Engineer: This site on a BolA/IbaG family iron-sulfur metabolism protein mixes acidic and basic helical side chains with loops and nonpolar patches. How does an antibody Fv satisfy such a varied surface?

The target is: MIADEMQERLRELQPSRLEIIDESEGHRGHGGWREGGETHFRIVIASPQFAGLGRVAQHRLVHRTLGDIVPRIHALALELAES

The starting Fv is: VH: DVQLQESGPSLVKPSQTLSLTCSVTGDSITTLGLSWIRKFPGNRLEYMGYVNVLDEAKYNPSLKSRISITRDTSKNQYYLDLNSVTTEDTATYYCANGSLKYWGQGTLVTVSA VL: DIVLTQSPATLSVTPGNSVSLSCRASQSINNNLHWYQQKSHESPRLLIKYASESVSGIPSRFRGRGRGTRFRLSINSVETEDFGMYFCQQFSSFPTTFGGGTKLEIK

Predicted starting complex, target first:
């Protein structure tokens, strides 16, 4: 499952908080939606590796860590949480 | 299938720079961060620092800017440089991935005159 | 830095008996603690993640519990391959830190 792959990748950041939510059902009938889910995700993440980074760098760190998973889904909402 | 292997000298003289390489096989390091950890005689573990996938590094303040961690993605390698070593830097040095799940075998570095 | 204090420093046990190892943090780290095993001449092996979550390939006799500042690793019915060093690690705040370790040895 894509969520499991995301979780494994994001462990590289030793997240103090990590939630990966498949929100695909809430987008039923919209562009990019597919039956079976795994099209729309929300990720809530906090990591000690965010300390000293600005918001843009934190986003880039998460996106680069996910790598080739990102183009395999339709939409990703990213929430950078405090620890 | 990710494998990590430390390499470098086993003996370094005081005041010199300790330089180690961590070679990664089984996957590309473009999505992989890397940490260096050392274990002193007496079994104390110290986290030295990391370099992330954006080539940003962060170091344990205990090392007082003596440390540099870098990487070369074209060679699938990471590097540790520790300047101005003393006998107190004698330790087994490990590289590990960002989650500290995969560890190299470790390499003992002795700092001695 | 967050200090992790492990106790006891050495724990002697007869195989078949159960033990519990302690790790105490100098401030709350919620559940941001891992446990590692390190046998002689080996690299550390991850046993328990996030204080209580199982790790694939680790025997079920290893169990973790705790939150905040007090954590324990339990080993039910210790086997001869379990002897070695055990470390806790926090990742709530940089730099990540390790406890001083508990040596588990045969009685």
């Amino acid at each position: 499952m894509i969520a499991d792959e995301m979780q494994e990748r994001l462990r590289e950041l030793q997240p103090s908080r990590l939630e990966i939510i498949d929100e695909s059902e809430g987008h039923r009938g919209h562009g990019g939606w597919r039956e079976g889910g795994e099209t729309h995700f929300r990720i809530v993440i906090a990591s000690p590796q965010f300390a000293g980074l600005g918001r843009v760098a934190q986003h880039r760190l998460v996106h680069r860590t996910l790598g080739d998973i990102v183009p395999r889904i339709h939409a990703l909402a990213l929430e950078l949480a405090e620890s | 299938d990710v494998q990590l292997q430390e390499s470098g000298p086993s003996l370094v003289k005081p005041s010199q720079t300790l330089s180690l390489t961590c070679s990664v096989t089984g996957d590309s390091i473009t999505t992989l961060g890397l940490s260096w950890i050392r274990k002193f005689p007496g079994n104390r573990l110290e986290y030295m620092g990391y370099v992330n996938v954006l080539d940003e590094a962060k170091y344990n303040p205990s090392l007082k800017s003596r440390i540099s961690i870098t990487r070369d993605t074209s060679k699938n390698q990471y590097y540790l440089d520790l300047n101005s070593v003393t006998t107190e830097d004698t330790a087994t040095y490990y590289c590990a991935n960002g989650s500290l799940k995969y560890w190299g075998q470790g390499t003992l570095v002795t700092v001695s005159a | 830095d967050i200090v992790l204090t492990q106790s006891p420093a050495t724990l002697s046990v007869t195989p078949g008996n159960s033990v519990s190892l302690s790790c105490r943090a100098s401030q709350s780290i919620n559940n941001n603690l891992h446990w590692y095993q390190q046998k002689s001449h080996e690299s550390p092996r991850l046993l328990i993640k996030y204080a209580s979550e199982s790790v694939s390939g680790i025997p079920s006799r290893f169990r973790g519990r705790g939150r905040g500042t007090r954590f324990r690793l339990s080993i039910n019915s210790v086997e001869t391959e379990d002897f070695g060093m055990y470390f806790c690690q926090q990742f709530s705040s940089f730099p990540t830190t390790f406890g001083g370790g508990t040596k588990l040895e045969i009685k």

Analyst: All structures and effects here come from computation, not experiment. Numbering is sequential along each chain, and residues without VH or VL belong to the target. Initially, VH CDR-H3 meets R11 and E12, CDR-H2 lies against Q49, R60, L61 and R64, and VL reaches R11 and the Q14 to S16 stretch.

Engineer: Does VH E56R + VL Y50L favour or disfavour binding?

Analyst: The pair is predicted to favour it and becomes the baseline. In CDR-H2, VH E56 only grazes L53 and A57, whereas the longer arginine rests against L53 and hydrogen-bonds to the G52 backbone. In CDR-L2, VL Y50L trades a hydrogen bond to the P15 backbone for packing against R11. Elsewhere, VH G98 gains a hydrogen bond to Q14, VL N32 bonds to the S16 backbone, and VL K49 forms a salt bridge with E8. Neither mutation can take the credit alone.

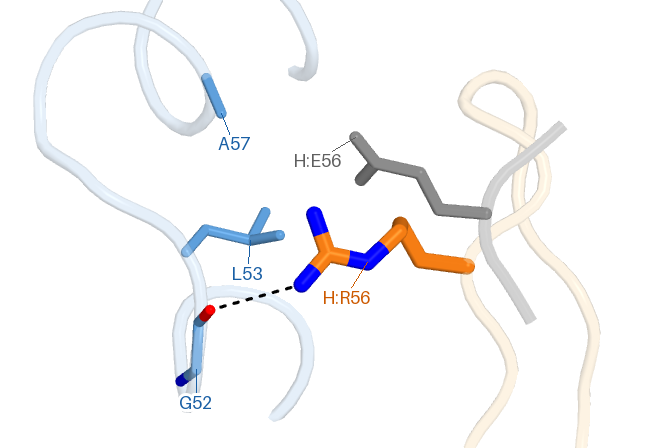
VH E56R beside G52, L53 and A57, with the old side chain gray, the new one orange and target residues blue. Here and below, any dashes link polar atoms that lie close in one sampled model; the text follows the consensus of the predictions, so the two can differ.

Engineer: Is VH T30R an improvement?

Analyst: No, a predicted regression. This CDR-H1 position only brushes R64 with either side chain, and the salt bridge from VL K49 to E8 disappears. The added charge finds no partner, though the local contacts don't explain that distant loss.

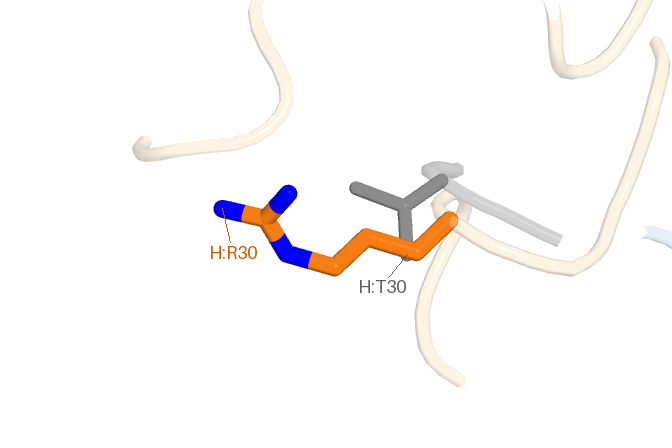
VH T30R, with no target residue close enough to draw.

Engineer: I'm worried VH N97G might wreck binding. Should I be?

Analyst: Yes, binding is predicted to worsen sharply. VH N97 in CDR-H3 sits against E12 and hydrogen-bonds to it, and with glycine the complex cannot be reliably modelled. Removing the amide probably costs an anchor and may loosen the loop.

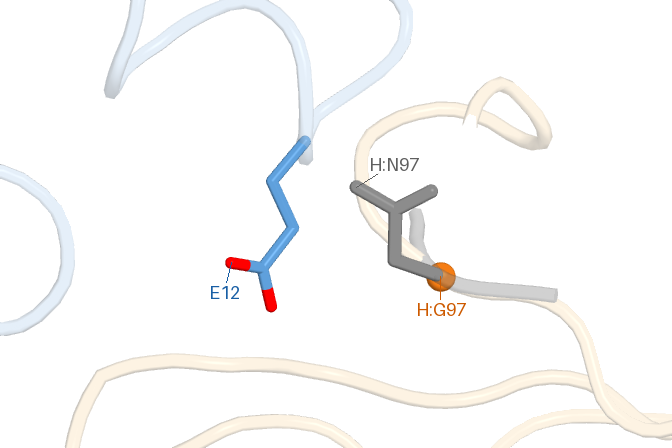
VH N97G and target E12.

Engineer: Suppose someone swaps in VH K101D. Is that an upgrade?

Analyst: No, a computed downgrade. This CDR-H3 lysine forms a salt bridge with E8. Aspartate pairs with R11 instead, but puts negative charge beside E8, and the backbone hydrogen bond from VH G33 to E12 is lost. The new pairing apparently cannot cover those costs.

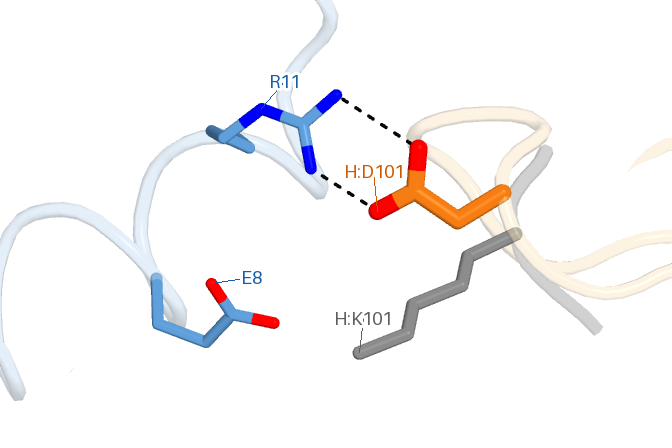
VH K101D with E8 and R11.

Engineer: Would VL N32Y be worth keeping?

Analyst: No, predicted binding declines steeply. VL N32 in CDR-L1 nestles against S16 and hydrogen-bonds to its backbone. Tyrosine yields no trustworthy placement on the target, perhaps because its ring is too large for such a close approach.

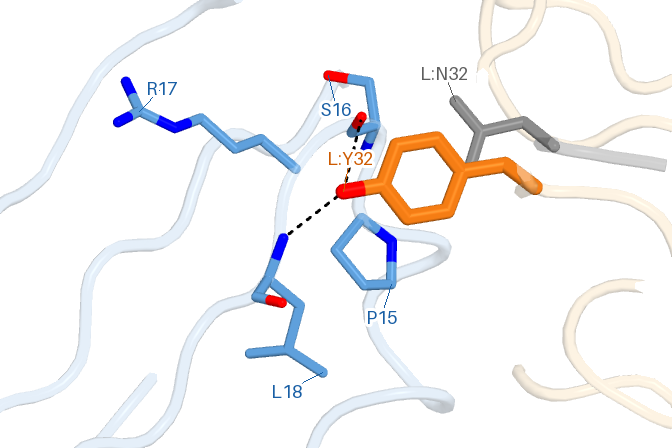
VL N32Y beside P15, S16, R17 and L18.

Engineer: I'm deciding whether to order VH K58F. Does it bind better or worse than the baseline?

Analyst: Better, by prediction, so it joins the baseline. This CDR-H2 lysine hydrogen-bonds to the P48 backbone, while phenylalanine lies against Q49. A broad ring covering the glutamine may be worth more than a polar bond from a flexible side chain.

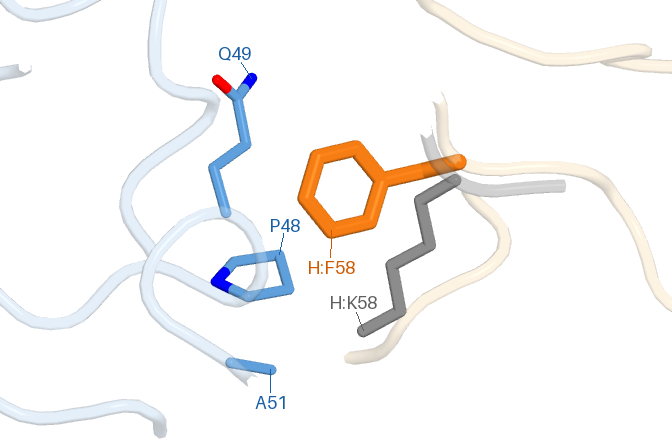
VH K58F near P48, Q49 and A51.

Engineer: How does VH T31G affect binding?

Analyst: It is predicted to disfavour it. VH T31 in CDR-H1 leans on T65, and glycine keeps no consistent contact. VH G33 loses its bond to E12, and VL K49 loses E8 and sits near the like-charged R11. The threonine may help seat the whole Fv.

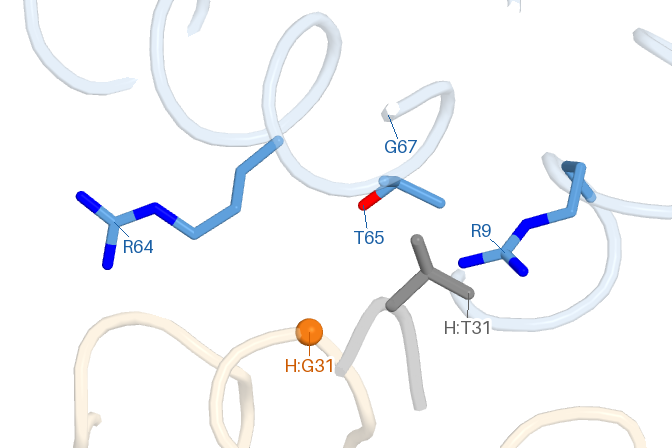
VH T31G with R9, R64, T65 and G67.

Engineer: Does VH F58L improve on the baseline?

Analyst: No, it is a modelled regression. Leucine keeps the Q49 contact and adds A51, while VH L100 meets Q14 and VL F91 meets P15. But VH T31 leaves T65, VH G33 loses E12, and VL K49 loses E8. Since phenylalanine beats both lysine and leucine, its flat shape probably matters beyond being nonpolar.

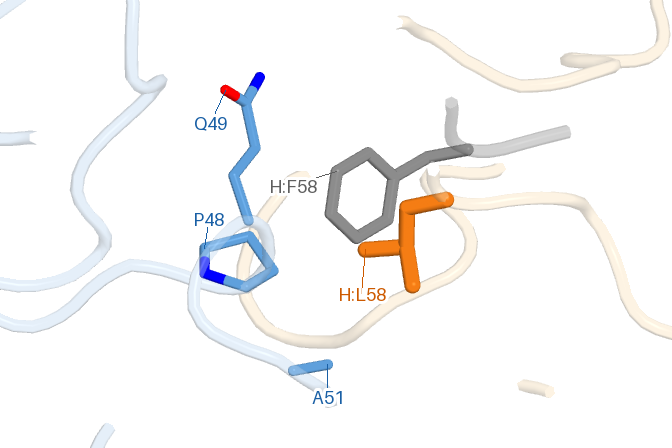
VH F58L near P48, Q49 and A51.

Engineer: Should I worry about VH S99D?

Analyst: Yes, binding is expected to weaken. Like serine, aspartate at this CDR-H3 position touches R11, and it adds a backbone hydrogen bond to Q14. However, its charge lands near E12, a likely repulsion, and the bridge from VL K49 to E8 goes.

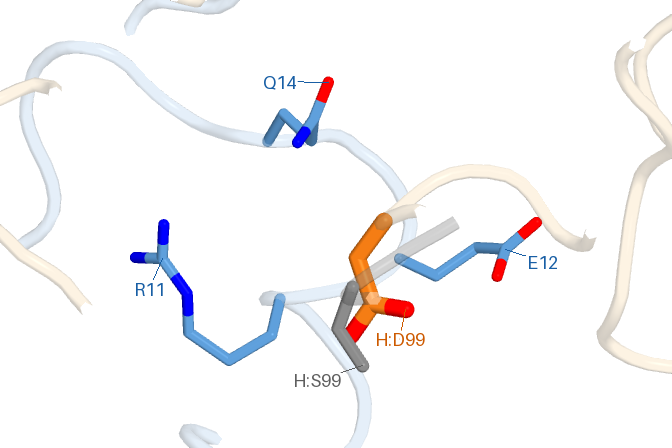
VH S99D among R11, E12 and Q14.

Engineer: Would VH L32K + VH R56E be an upgrade?

Analyst: No, a large predicted downgrade. At VH 32 in CDR-H1, lysine touches E12 as leucine does, without forming a salt bridge. VH R56, which in this baseline bonds to the A51 backbone and rests against L53, becomes a glutamate that only skims L53 and A57. VH F58 shifts from Q49 to L53 and VL F91 picks up P15, while VH T31 loses T65 and VH G33 loses E12. Glutamate cannot donate arginine's hydrogen bond, but the blame cannot be divided between the mutations.

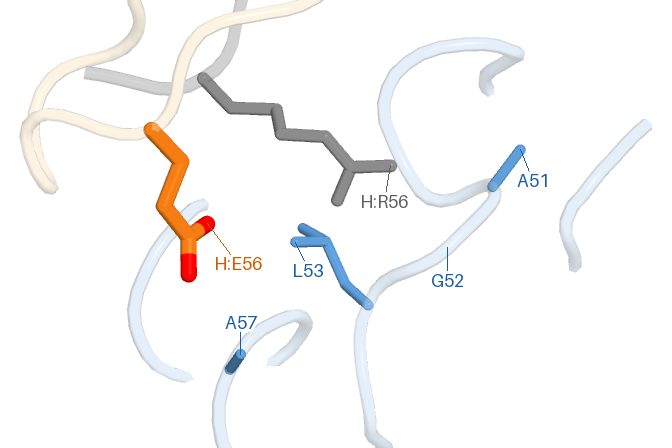
VH R56E beside A51, G52, L53 and A57.

Engineer: If VH S99K were adopted, would it earn its place?

Analyst: No, computed binding falls heavily. Serine fits against R11, whereas lysine gives no dependable model of the complex. With aspartate also losing, this spot between opposite charges seems to prefer something small and neutral.

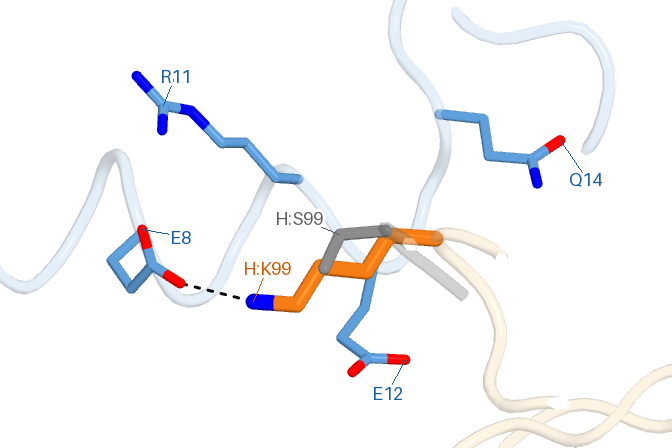
VH S99K among E8, R11, E12 and Q14.

Engineer: Is VL S93K better or worse than the baseline?

Analyst: Better; predicted binding improves, and the mutation is carried forward. Neither serine nor lysine at this CDR-L3 position holds a lasting contact with the target, so the contacts don't explain the gain.

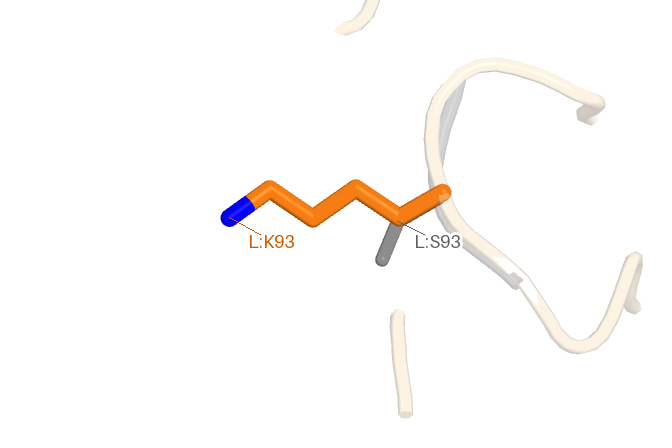
VL S93K, with no target residue within drawing range.

Engineer: On this new baseline, does VH T31G favour binding?

Analyst: It is again predicted to disfavour it. The T65 contact gives way to a faint touch on R64. VH R56 gains contact with G52, but VH L32 and VH G33 lose E12, and VH N52 loses its hydrogen bond to Q49. The recurring loss at E12 suggests that threonine supports its CDR-H1 neighbours.

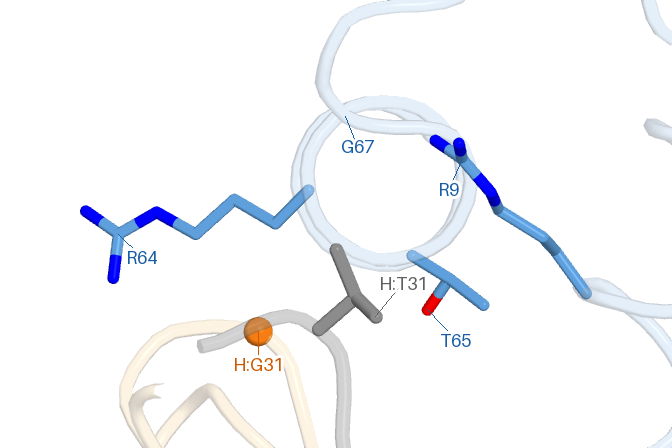
VH T31G on the updated baseline, with R9, R64, T65 and G67.

Engineer: Is VL F91L an improvement?

Analyst: No, a predicted regression. This CDR-L3 phenylalanine lightly borders R11, Q14, P15 and S16, while leucine settles against Q14 alone. The ring may fill space or brace nearby loops, but the contacts leave the reason uncertain.

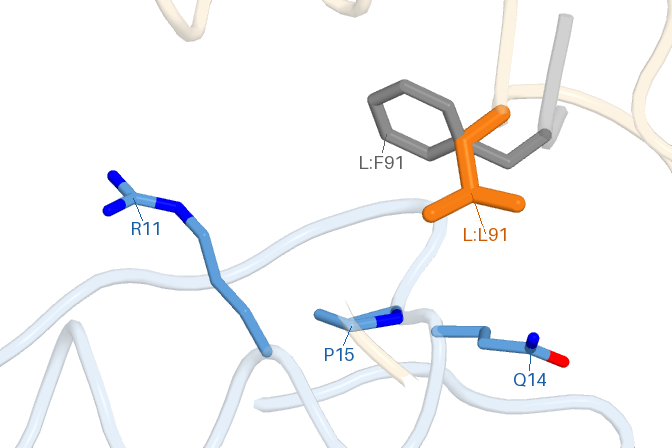
VL F91L with R11, Q14 and P15.

Engineer: Might VH Y50Q + VL T96A damage binding?

Analyst: No, predicted binding is about the same, and the baseline stays. In CDR-H2, VH Y50Q replaces packing against Q49 with hydrogen bonds to Q14 and Q49. VL 96 in CDR-L3 stays clear of the target either way. VH R56 bonds to the Q49 backbone, the VH S99 backbone bonds to R11, and VL K49 touches R11. Against that, VH N52 leaves L61, VH V53 loses its backbone bond to R64, and VL N32 loses its packing with S16. Gains and losses appear to cancel.

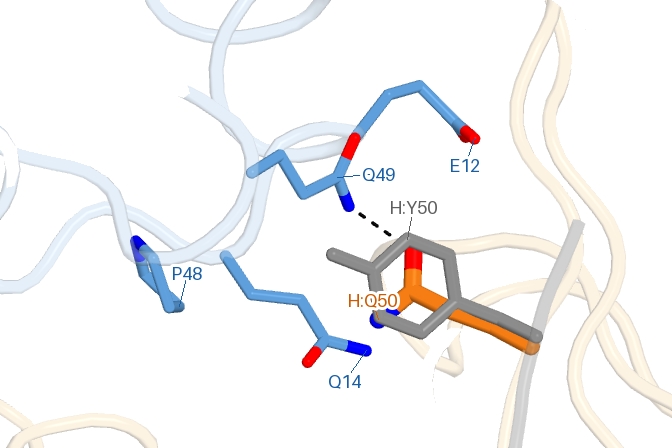
VH Y50Q with E12, Q14, P48 and Q49.

Engineer: Which design comes out best overall?

Analyst: The one carrying VH E56R + VH K58F + VL Y50L + VL S93K. It is predicted to bind far better than the start, with a confidently modelled interface.

Its sequence is: VH: DVQLQESGPSLVKPSQTLSLTCSVTGDSITTLGLSWIRKFPGNRLEYMGYVNVLDRAFYNPSLKSRISITRDTSKNQYYLDLNSVTTEDTATYYCANGSLKYWGQGTLVTVSA VL: DIVLTQSPATLSVTPGNSVSLSCRASQSINNNLHWYQQKSHESPRLLIKLASESVSGIPSRFRGRGRGTRFRLSINSVETEDFGMYFCQQFSKFPTTFGGGTKLEIK

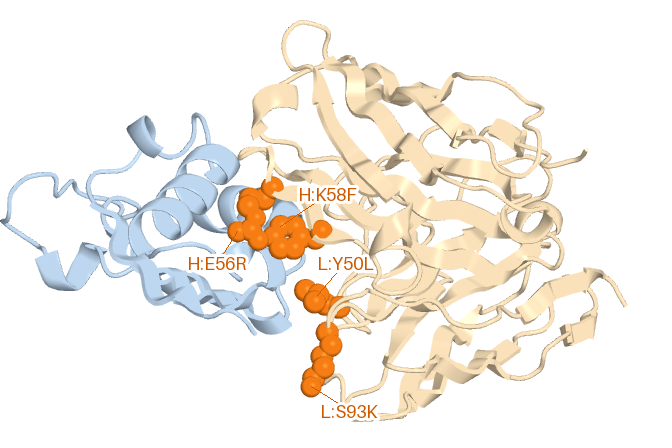
The final complex, with the target pale blue, the binder pale orange and side chains that differ from the start as orange spheres.

Engineer: So what does this target want from a binder?

Analyst: The predictions favour holding E12 with the VH N97 amide and the backbones of VH G33 and VH G98, while lysines at VH 101 and VL 49 pair with E8. They favour small, neutral VH S99 beside R11, compact, polar VL N32 at S16, and VH T31 against T65. CDR-H2 does best with an aromatic ring at VH 58 over Q49, while VH N52, VH V53 and VH L54 cover the R60 to R64 helix. Arginine at VH 56, reaching the A51 to L53 loop, and leucine at VL 50 are favoured as a pair. VL F91 and VL K93 are preferred for less clear reasons.

Avoid glycine at VH 31 or VH 97, a bulky ring at VL 32, either charge at VH 99, an acid at VH 101 and arginine at VH 30. New contacts alone are a poor guide, since several variants gain some, lose their hold on E8 or E12, and are predicted to bind worse.